User: The target is a DUF1292 domain-containing protein from Bacillota: MDDKFKVVDENNLEHDAEVITAFTYKNKDYLVYSVDSDEENSNILVSRLVKDGEGYDIIEDIEDNDERQEVQNAVKEILSSIE

The starting binder is a nanobody: QVQLVESGGGLVQAGGSLRLSCAASGRSLSKDVVGWFRQAPGKERESVAAISMSDGSTHYADSVKGRFTISRDNSKNTVYLQMNSLKPEDTAVYYCAAYRLGPDGFSPTPVYWGQGTQVTVSS

This is the structural model for those sequences.
Amino acid sequence: MDDKFKVVDENNLEHDAEVITAFTYKNKDYLVYSVDSDEENSNILVSRLVKDGEGYDIIEDIEDNDERQEVQNAVKEILSSIE
Amino acid sequence: QVQLVESGGGLVQAGGSLRLSCAASGRSLSKDVVGWFRQAPGKERESVAAISMSDGSTHYADSVKGRFTISRDNSKNTVYLQMNSLKPEDTAVYYCAAYRLGPDGFSPTPVYWGQGTQVTVSS
């Protein structure tokens, strides 16, 4: 996965995204990244990191609400340790 | 995991029309949004149009409204972009992408950017 990449919003518009870190939680891999970050603002998101059928890294939405909550809590702890 | 192939580009006179196709393989697009983007030399890639494969709702960039029409054929796993009243400023490489928005309003998957299809509009 490249350090910088694009994501698309609900209006079919591209946004700049940048990898913050990756981590493993309960045997699944996750990517933490920022969208449209500047010096004062940062939108921080987390997605599941998986391999596609050709072996390349891709990100997927975390569709399960319980999984999303647990992973978001883990992200908060990771980001607090970086400060 | 989906593979997208754009086709239908070419050279056309101003005022003319072209129809682009975006054919998908690897999985059904029935739950995806499919978007068209374009990039002219020396410019940033920009949004053109998008369609929800599930309900057929559409979105268009202001610069193409009234001239371009996006449509779908779920049975062929394909999206079309009908481009009418073409102008030289529509000259670009056109790309399609398929994505599924998460609850935060962004697609968490990388958007696939193939080789695209060239559209050249001469005056």

Where do they meet?

Expert: Numbering runs sequentially along each chain, not by an antibody scheme. The binder's CDR3 loop makes backbone hydrogen bonds with target Val8, Glu10 and Ile59, while its framework holds target Asn12 and Glu14. The site mixes hydrophobic strand residues with many acidic ones. All structures and binding effects here are computed predictions that only experiments could confirm.

User: With that nanobody as the baseline, what does p.Gly35Gln + p.Phe106Gln + p.Val111Ile do?

Expert: The modelled interaction gets much weaker, with no reliable pose. In the baseline, binder Gly35 grazes target Asn12, binder Val111 touches target Val8, and binder Phe106 covers target Val7, Asp9, His15, Val35 and Leu45. Polar glutamine may suit that partly hydrophobic patch poorly, but no substitution is isolated.

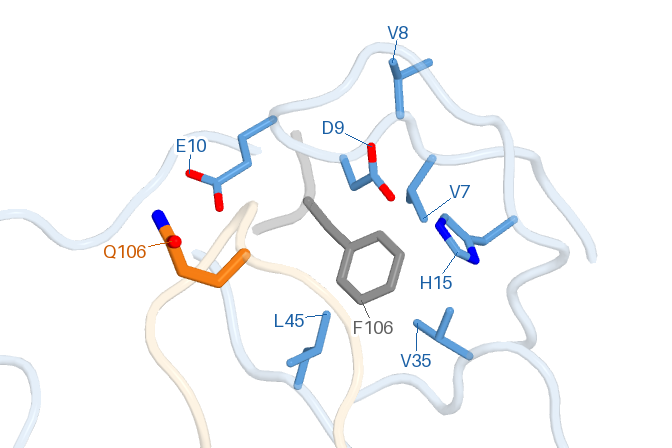
Binder p.Phe106Gln near target Val7, His15, Val35 and Leu45, with the old side chain gray, the new orange and target residues blue. In every panel, a dashed line is a polar contact in that particular model; some don't hold up in repeat predictions, and the text doesn't count them.

User: What about p.Phe106Val + p.Pro108Glu?

Expert: This mutant also greatly weakens the modelled interaction and cannot be placed with confidence. Valine lacks the ring's reach, and binder Glu108 would put negative charge where proline meets target Glu60 and Asp61. Either could be responsible.

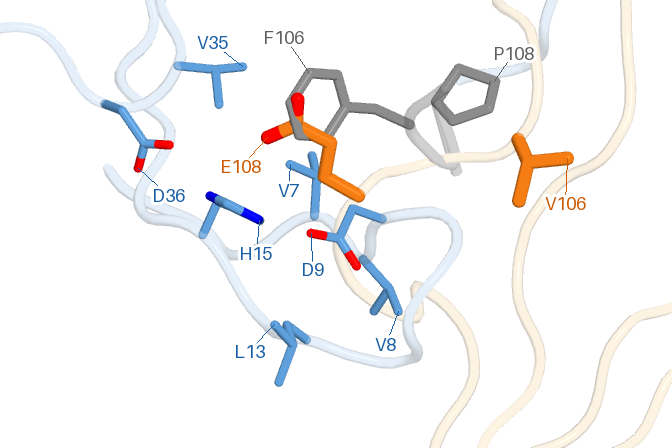
Binder p.Phe106Val + p.Pro108Glu, overlaid on the baseline pose near target Val7, His15 and Val35.

User: And p.Gly35Glu + p.Val111Ile?

Expert: The modelled interaction is far weaker and the pose uncertain, even with binder Phe106 intact. Glutamate may crowd the space near target Asn12, or isoleucine may fit badly against target Val8.

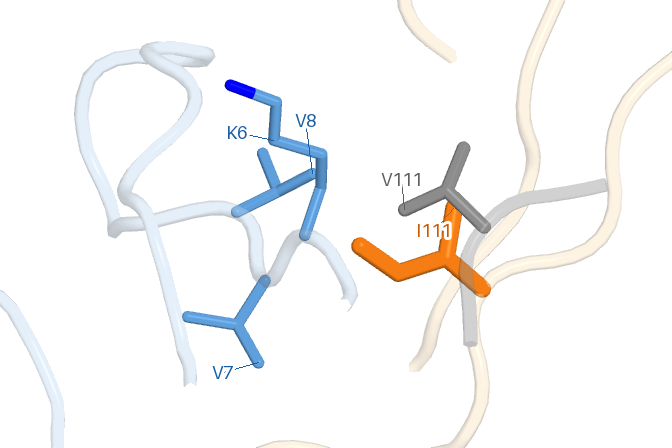
Binder p.Val111Ile, overlaid on the baseline pose beside target Lys6, Val7 and Val8.

User: How does p.Asp104Glu + p.Pro108Phe fare?

Expert: The modelled interaction is about the same, so the baseline stays. Binder residue 104 still touches target Leu45, and phenylalanine, like proline, lies against target Glu60 and Asp61. An added hydrogen bond from binder Ser107 to the target's Val8 backbone brings no evident benefit.

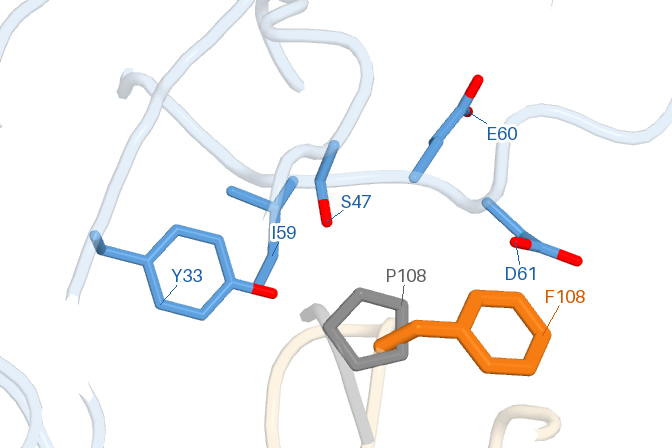
Binder p.Pro108Phe beside target Ile59, Glu60 and Asp61.

User: What happens with p.Pro103Leu + p.Pro108Ile?

Expert: The modelled interaction gets stronger, making this the baseline. Binder Leu103 gives up contact with target Arg68 but gains a backbone hydrogen bond to target Asp61, plausibly because leucine has the amide hydrogen that proline lacks. Binder Ile108 rests against target Ile59 and Glu60, and the extra bond from binder Ser107 appears again.

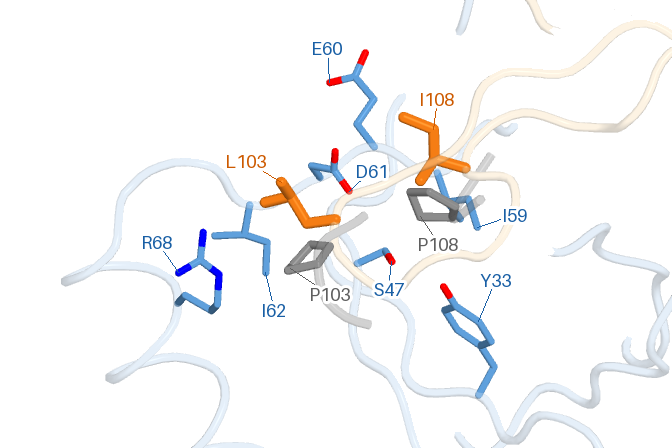
Binder p.Pro103Leu + p.Pro108Ile with target Ile59, Glu60, Asp61 and Arg68.

User: And p.Met53Trp + p.Phe106Tyr?

Expert: These strengthen the modelled interaction, and both carry forward. Binder Tyr106 keeps the ring's contacts and adds a hydrogen bond to target Asn43. Binder residue 53 has no consistent target contact before or after, so tyrosine is the likelier contributor, though it is not tested alone.

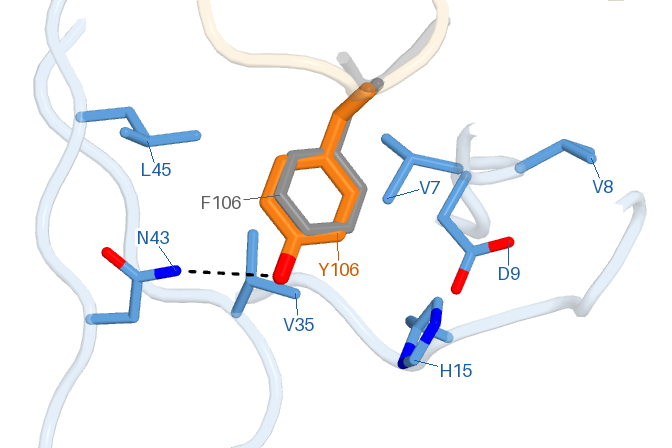
Binder p.Phe106Tyr among target Val7, His15, Val35, Asn43 and Leu45.

User: What does p.Leu103Arg + p.Pro110Arg do?

Expert: A stronger modelled interaction makes this mutant the baseline. Binder Arg103 keeps the backbone bond to target Asp61 and reaches target Arg68, despite their like charges. Binder Arg110 touches target Ile58, as proline does. Added positive charge may suit this acidic site, although no new salt bridge appears.

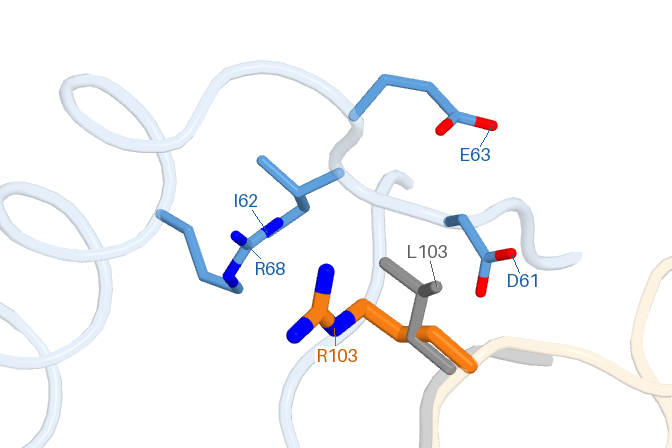
Binder p.Leu103Arg near target Asp61, Glu63 and Arg68.

User: How about p.Arg103Gln + p.Ile108Val?

Expert: The modelled interaction hardly changes, and the baseline stands. Binder Gln103 trades contact with target Arg68 for a hydrogen bond to the target's Ile62 backbone, and binder Val108 settles against target Ile59. Binder Arg110 gains a salt bridge to target Asp52, while binder His59 loses its bond to target Asn11. These shifts may cancel.

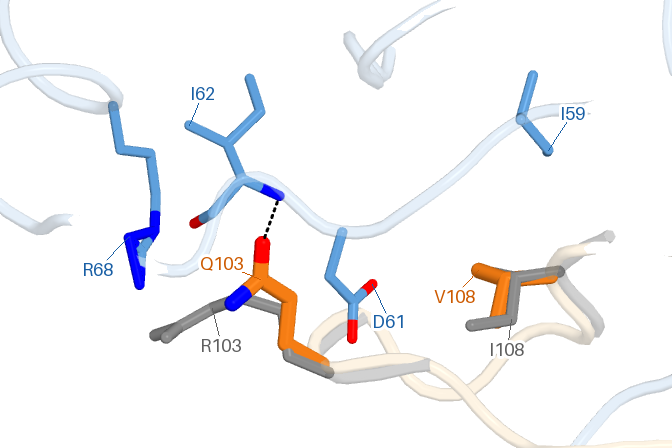
Binder p.Arg103Gln + p.Ile108Val with target Ile59, Asp61, Ile62 and Arg68.

User: And p.Ser107Arg + p.Tyr112Gly?

Expert: The modelled interaction weakens sharply, leaving no dependable pose. Binder Ser107 bonds to the target's Val8 backbone through both backbone and hydroxyl, an arrangement bulky arginine probably disrupts. Binder Tyr112 only brushes target Asp52, but glycine there might loosen the loop.

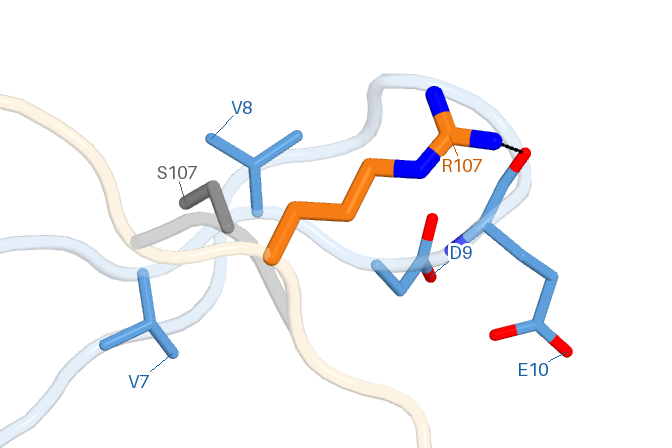
Binder p.Ser107Arg beside target Val7, Val8, Asp9 and Glu10.

User: What comes of p.Asp104Asn + p.Ile108Pro?

Expert: The modelled interaction becomes much weaker. Local contacts do not explain it: binder Asn104 still meets target Leu45, and proline lies against target Ile59, Glu60 and Asp61. Elsewhere, binder Phe37 loses target Val8 and binder Thr109 loses target Ile58, so proline's rigidity may shift the fit.

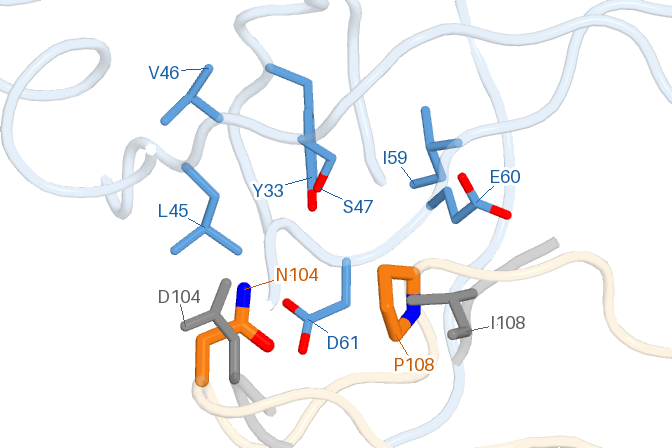
Binder p.Asp104Asn + p.Ile108Pro near target Leu45, Ile59, Glu60 and Asp61.

User: What about p.Tyr99Gly + p.Asp104Pro?

Expert: This gives a far weaker modelled interaction, without a trustworthy pose. Glycine removes a side chain that leans on target Val8 and hydrogen-bonds to target Asn12, while proline may distort the loop beside target Leu45.

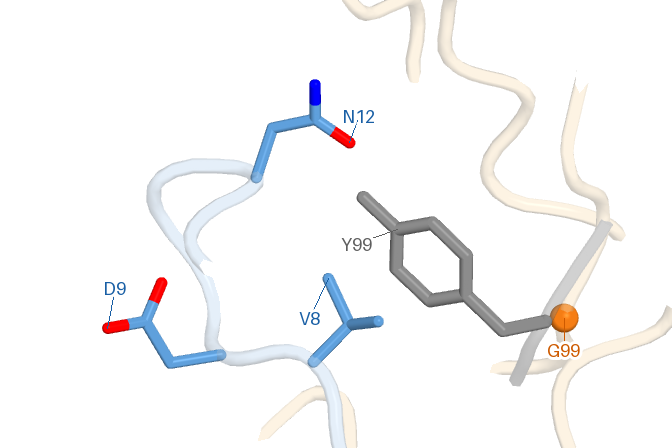
Binder p.Tyr99Gly, overlaid on the baseline pose near target Val8, Asp9 and Asn12.

User: And p.Asp104Asn + p.Ser107Thr + p.Thr109Ser?

Expert: The modelled interaction gets stronger, and all three join the baseline. Binder Asn104 gains a hydrogen bond to target Tyr33, and binder Thr107 preserves serine's bonds to target Val8. Binder Ser109 keeps the backbone pairing with target Ile59, exchanging contact with target Ile58 for a bond to target Glu60. Binder Arg110 now forms salt bridges with target Asp52 and Glu54. Since p.Asp104Asn also occurs in a mutant predicted to be much weaker, context seems to matter.

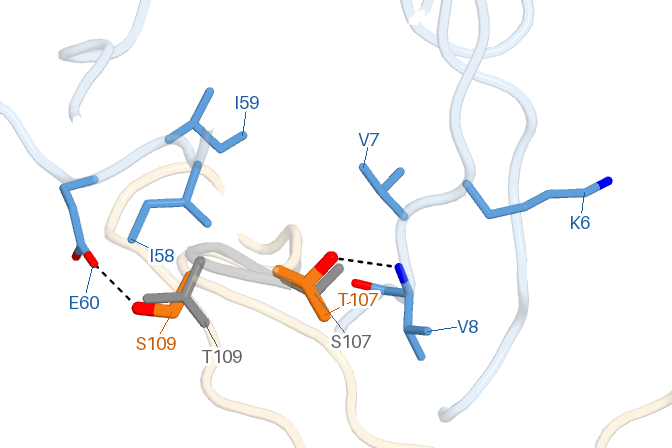
Binder p.Ser107Thr + p.Thr109Ser with target Val8, Ile58, Ile59 and Glu60.

User: How does p.Ala50Gly + p.Tyr106Phe + p.Ile108Ser fare?

Expert: It makes the modelled interaction much weaker. Binder Phe106 retains the ring contacts, but binder Gly50 only skims target Asn12 and binder Ser108 loses target Glu60. The bonds to target Tyr33 and Ile59 also disappear, suggesting that the smaller side chains support the interface less well.

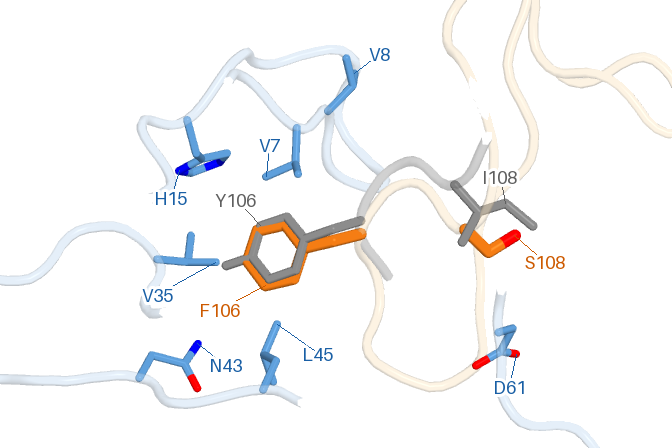
Binder p.Tyr106Phe + p.Ile108Ser near target His15, Val35, Leu45 and Asp61.

User: What does p.Arg103Gly + p.Asn104Asp do?

Expert: The modelled interaction weakens greatly. Glycine keeps the backbone bond to target Asp61 but loses the packing there and at target Arg68. Aspartate loses the bond to target Tyr33, and binder Arg110 leaves target Ile58. A more flexible, more negative loop probably suits this acidic surface poorly.

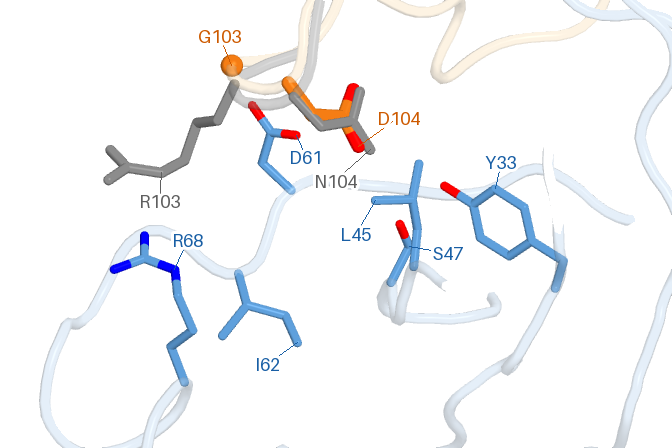
Binder p.Arg103Gly + p.Asn104Asp with target Tyr33, Leu45, Asp61 and Arg68.

User: And p.Thr107Ser + p.Arg110Trp?

Expert: Here the modelled interaction is far weaker. Binder Ser107 keeps the bonds to target Val8, and tryptophan spreads across target Met1, Phe5, Asp57, Ile58 and Ile59. However, the salt bridges to target Asp52 and Glu54 vanish, as does the bond to target Tyr33. Broader packing apparently cannot replace those polar contacts.

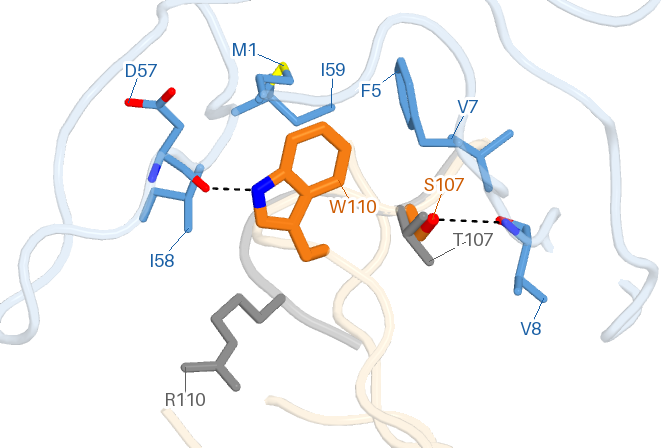
Binder p.Thr107Ser + p.Arg110Trp among target Met1, Phe5, Val8, Asp57 and Ile58.

User: What about p.Gly35Asn + p.Tyr99Asn + p.Leu101Tyr?

Expert: The mutant has a much weaker modelled interaction and no credible placement. Binder Asn99 is probably too short to span target Val8 and Asn12 as tyrosine does. The other substitutions add bulk near target Asn12, Asp9 and Glu10, so the cause is unresolved.

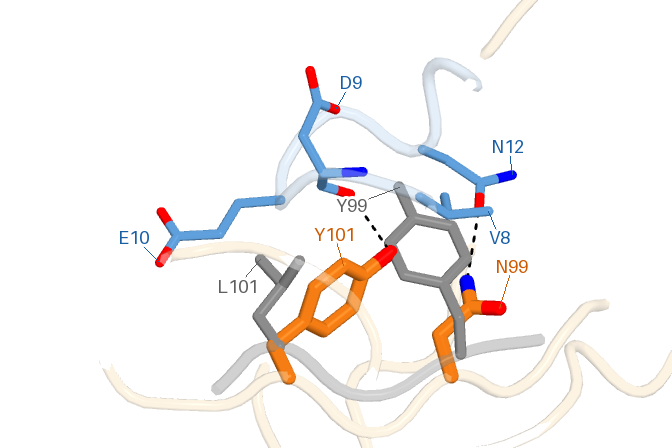
Binder p.Tyr99Asn + p.Leu101Tyr beside target Val8, Asp9, Glu10 and Asn12.

User: What happens with p.Arg103Ser + p.Asn104Arg + p.Ser109Thr?

Expert: The modelled interaction gets far weaker. Binder Ser103 bonds to target Asp61 but lacks arginine's packing, and binder Arg104 trades target Tyr33 and Leu45 for the target's Val46 backbone. Binder Thr109 loses the pairing with target Ile59, and binder Arg110 loses target Asp52 and Ile58. Threonine makes that pairing in earlier baselines, so the combination may displace the loop.

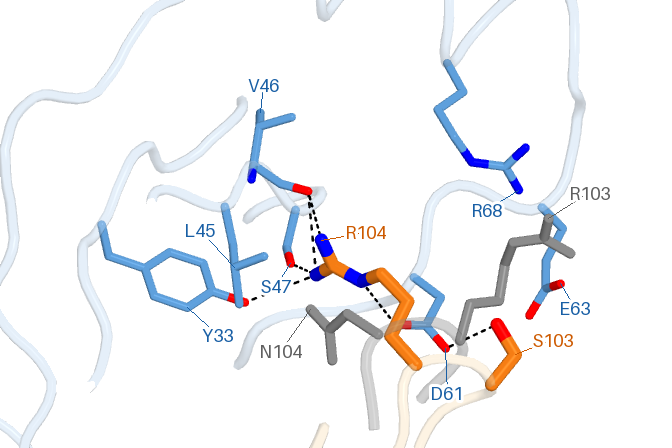
Binder p.Arg103Ser + p.Asn104Arg near target Tyr33, Leu45, Val46 and Asp61.

User: And p.Gly105Arg + p.Tyr106Met?

Expert: These weaken the modelled interaction greatly. Binder Arg105 keeps the backbone bond to target Glu10 and adds a salt bridge there. Methionine, though, loses the ring's contacts with target Val7, Val35 and Leu45, and the bond to target Tyr33 goes too. Those losses plausibly outweigh the new charge pair.

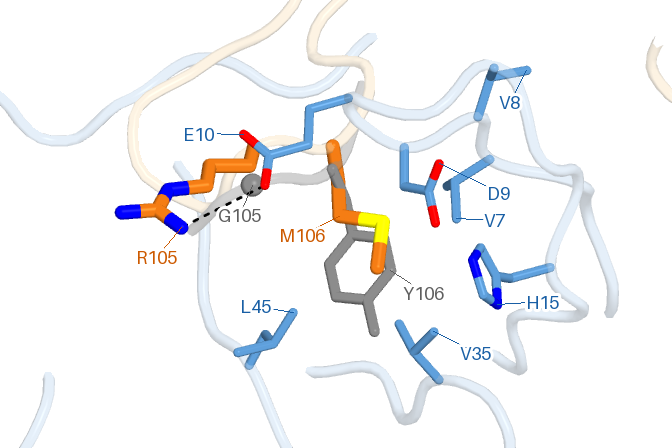
Binder p.Gly105Arg + p.Tyr106Met with target Val7, Glu10, Val35 and Leu45.

User: Which design comes out best overall?

Expert: The baseline carrying p.Met53Trp + p.Pro103Arg + p.Asp104Asn + p.Phe106Tyr + p.Ser107Thr + p.Pro108Ile + p.Thr109Ser + p.Pro110Arg. Its modelled interaction is far stronger than the starting nanobody's, and its interface is confidently predicted.

Its sequence is: QVQLVESGGGLVQAGGSLRLSCAASGRSLSKDVVGWFRQAPGKERESVAAISWSDGSTHYADSVKGRFTISRDNSKNTVYLQMNSLKPEDTAVYYCAAYRLGRNGYTISRVYWGQGTQVTVSS

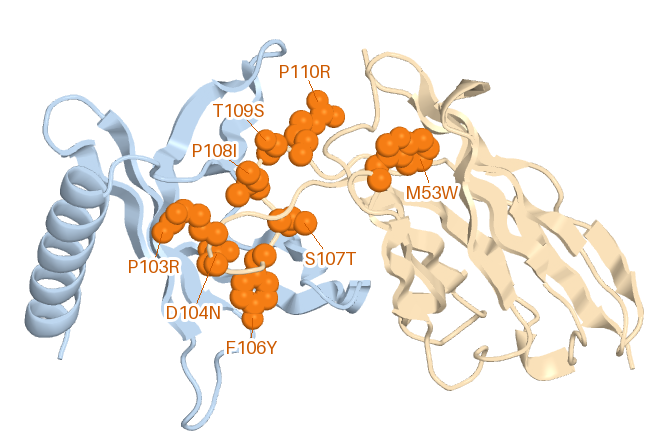
The whole final complex, with the target pale blue, the binder pale orange and side chains that differ from the start as orange spheres.

User: What does this target want from a binder?

Expert: The predictions favor a CDR3 whose backbone bonds to target Val8, Glu10, Ile59 and Asp61, with framework support at target Asn12 and Glu14. Side-chain preferences are inferences, because the substitutions come in groups.

Binder position 106 appears to need an aromatic ring over target Val7, Val35 and Leu45. Tyrosine is favored, although its bond to target Asn43 does not persist. Small hydroxyl side chains suit binder positions 107 and 109, asparagine at 104 can reach target Tyr33, and arginine at 110 complements target Asp52 and Glu54. A long side chain, arginine or glutamine, suits binder position 103, alongside isoleucine or valine at 108.

The predictions also favor keeping binder Gly35 and Tyr99, and avoiding proline at 103, 104 or 108, bulk at 107, and added negative charge in the loop. Extra contacts do not ensure stronger predicted binding when the ring packing, backbone pairing or salt bridges are lost.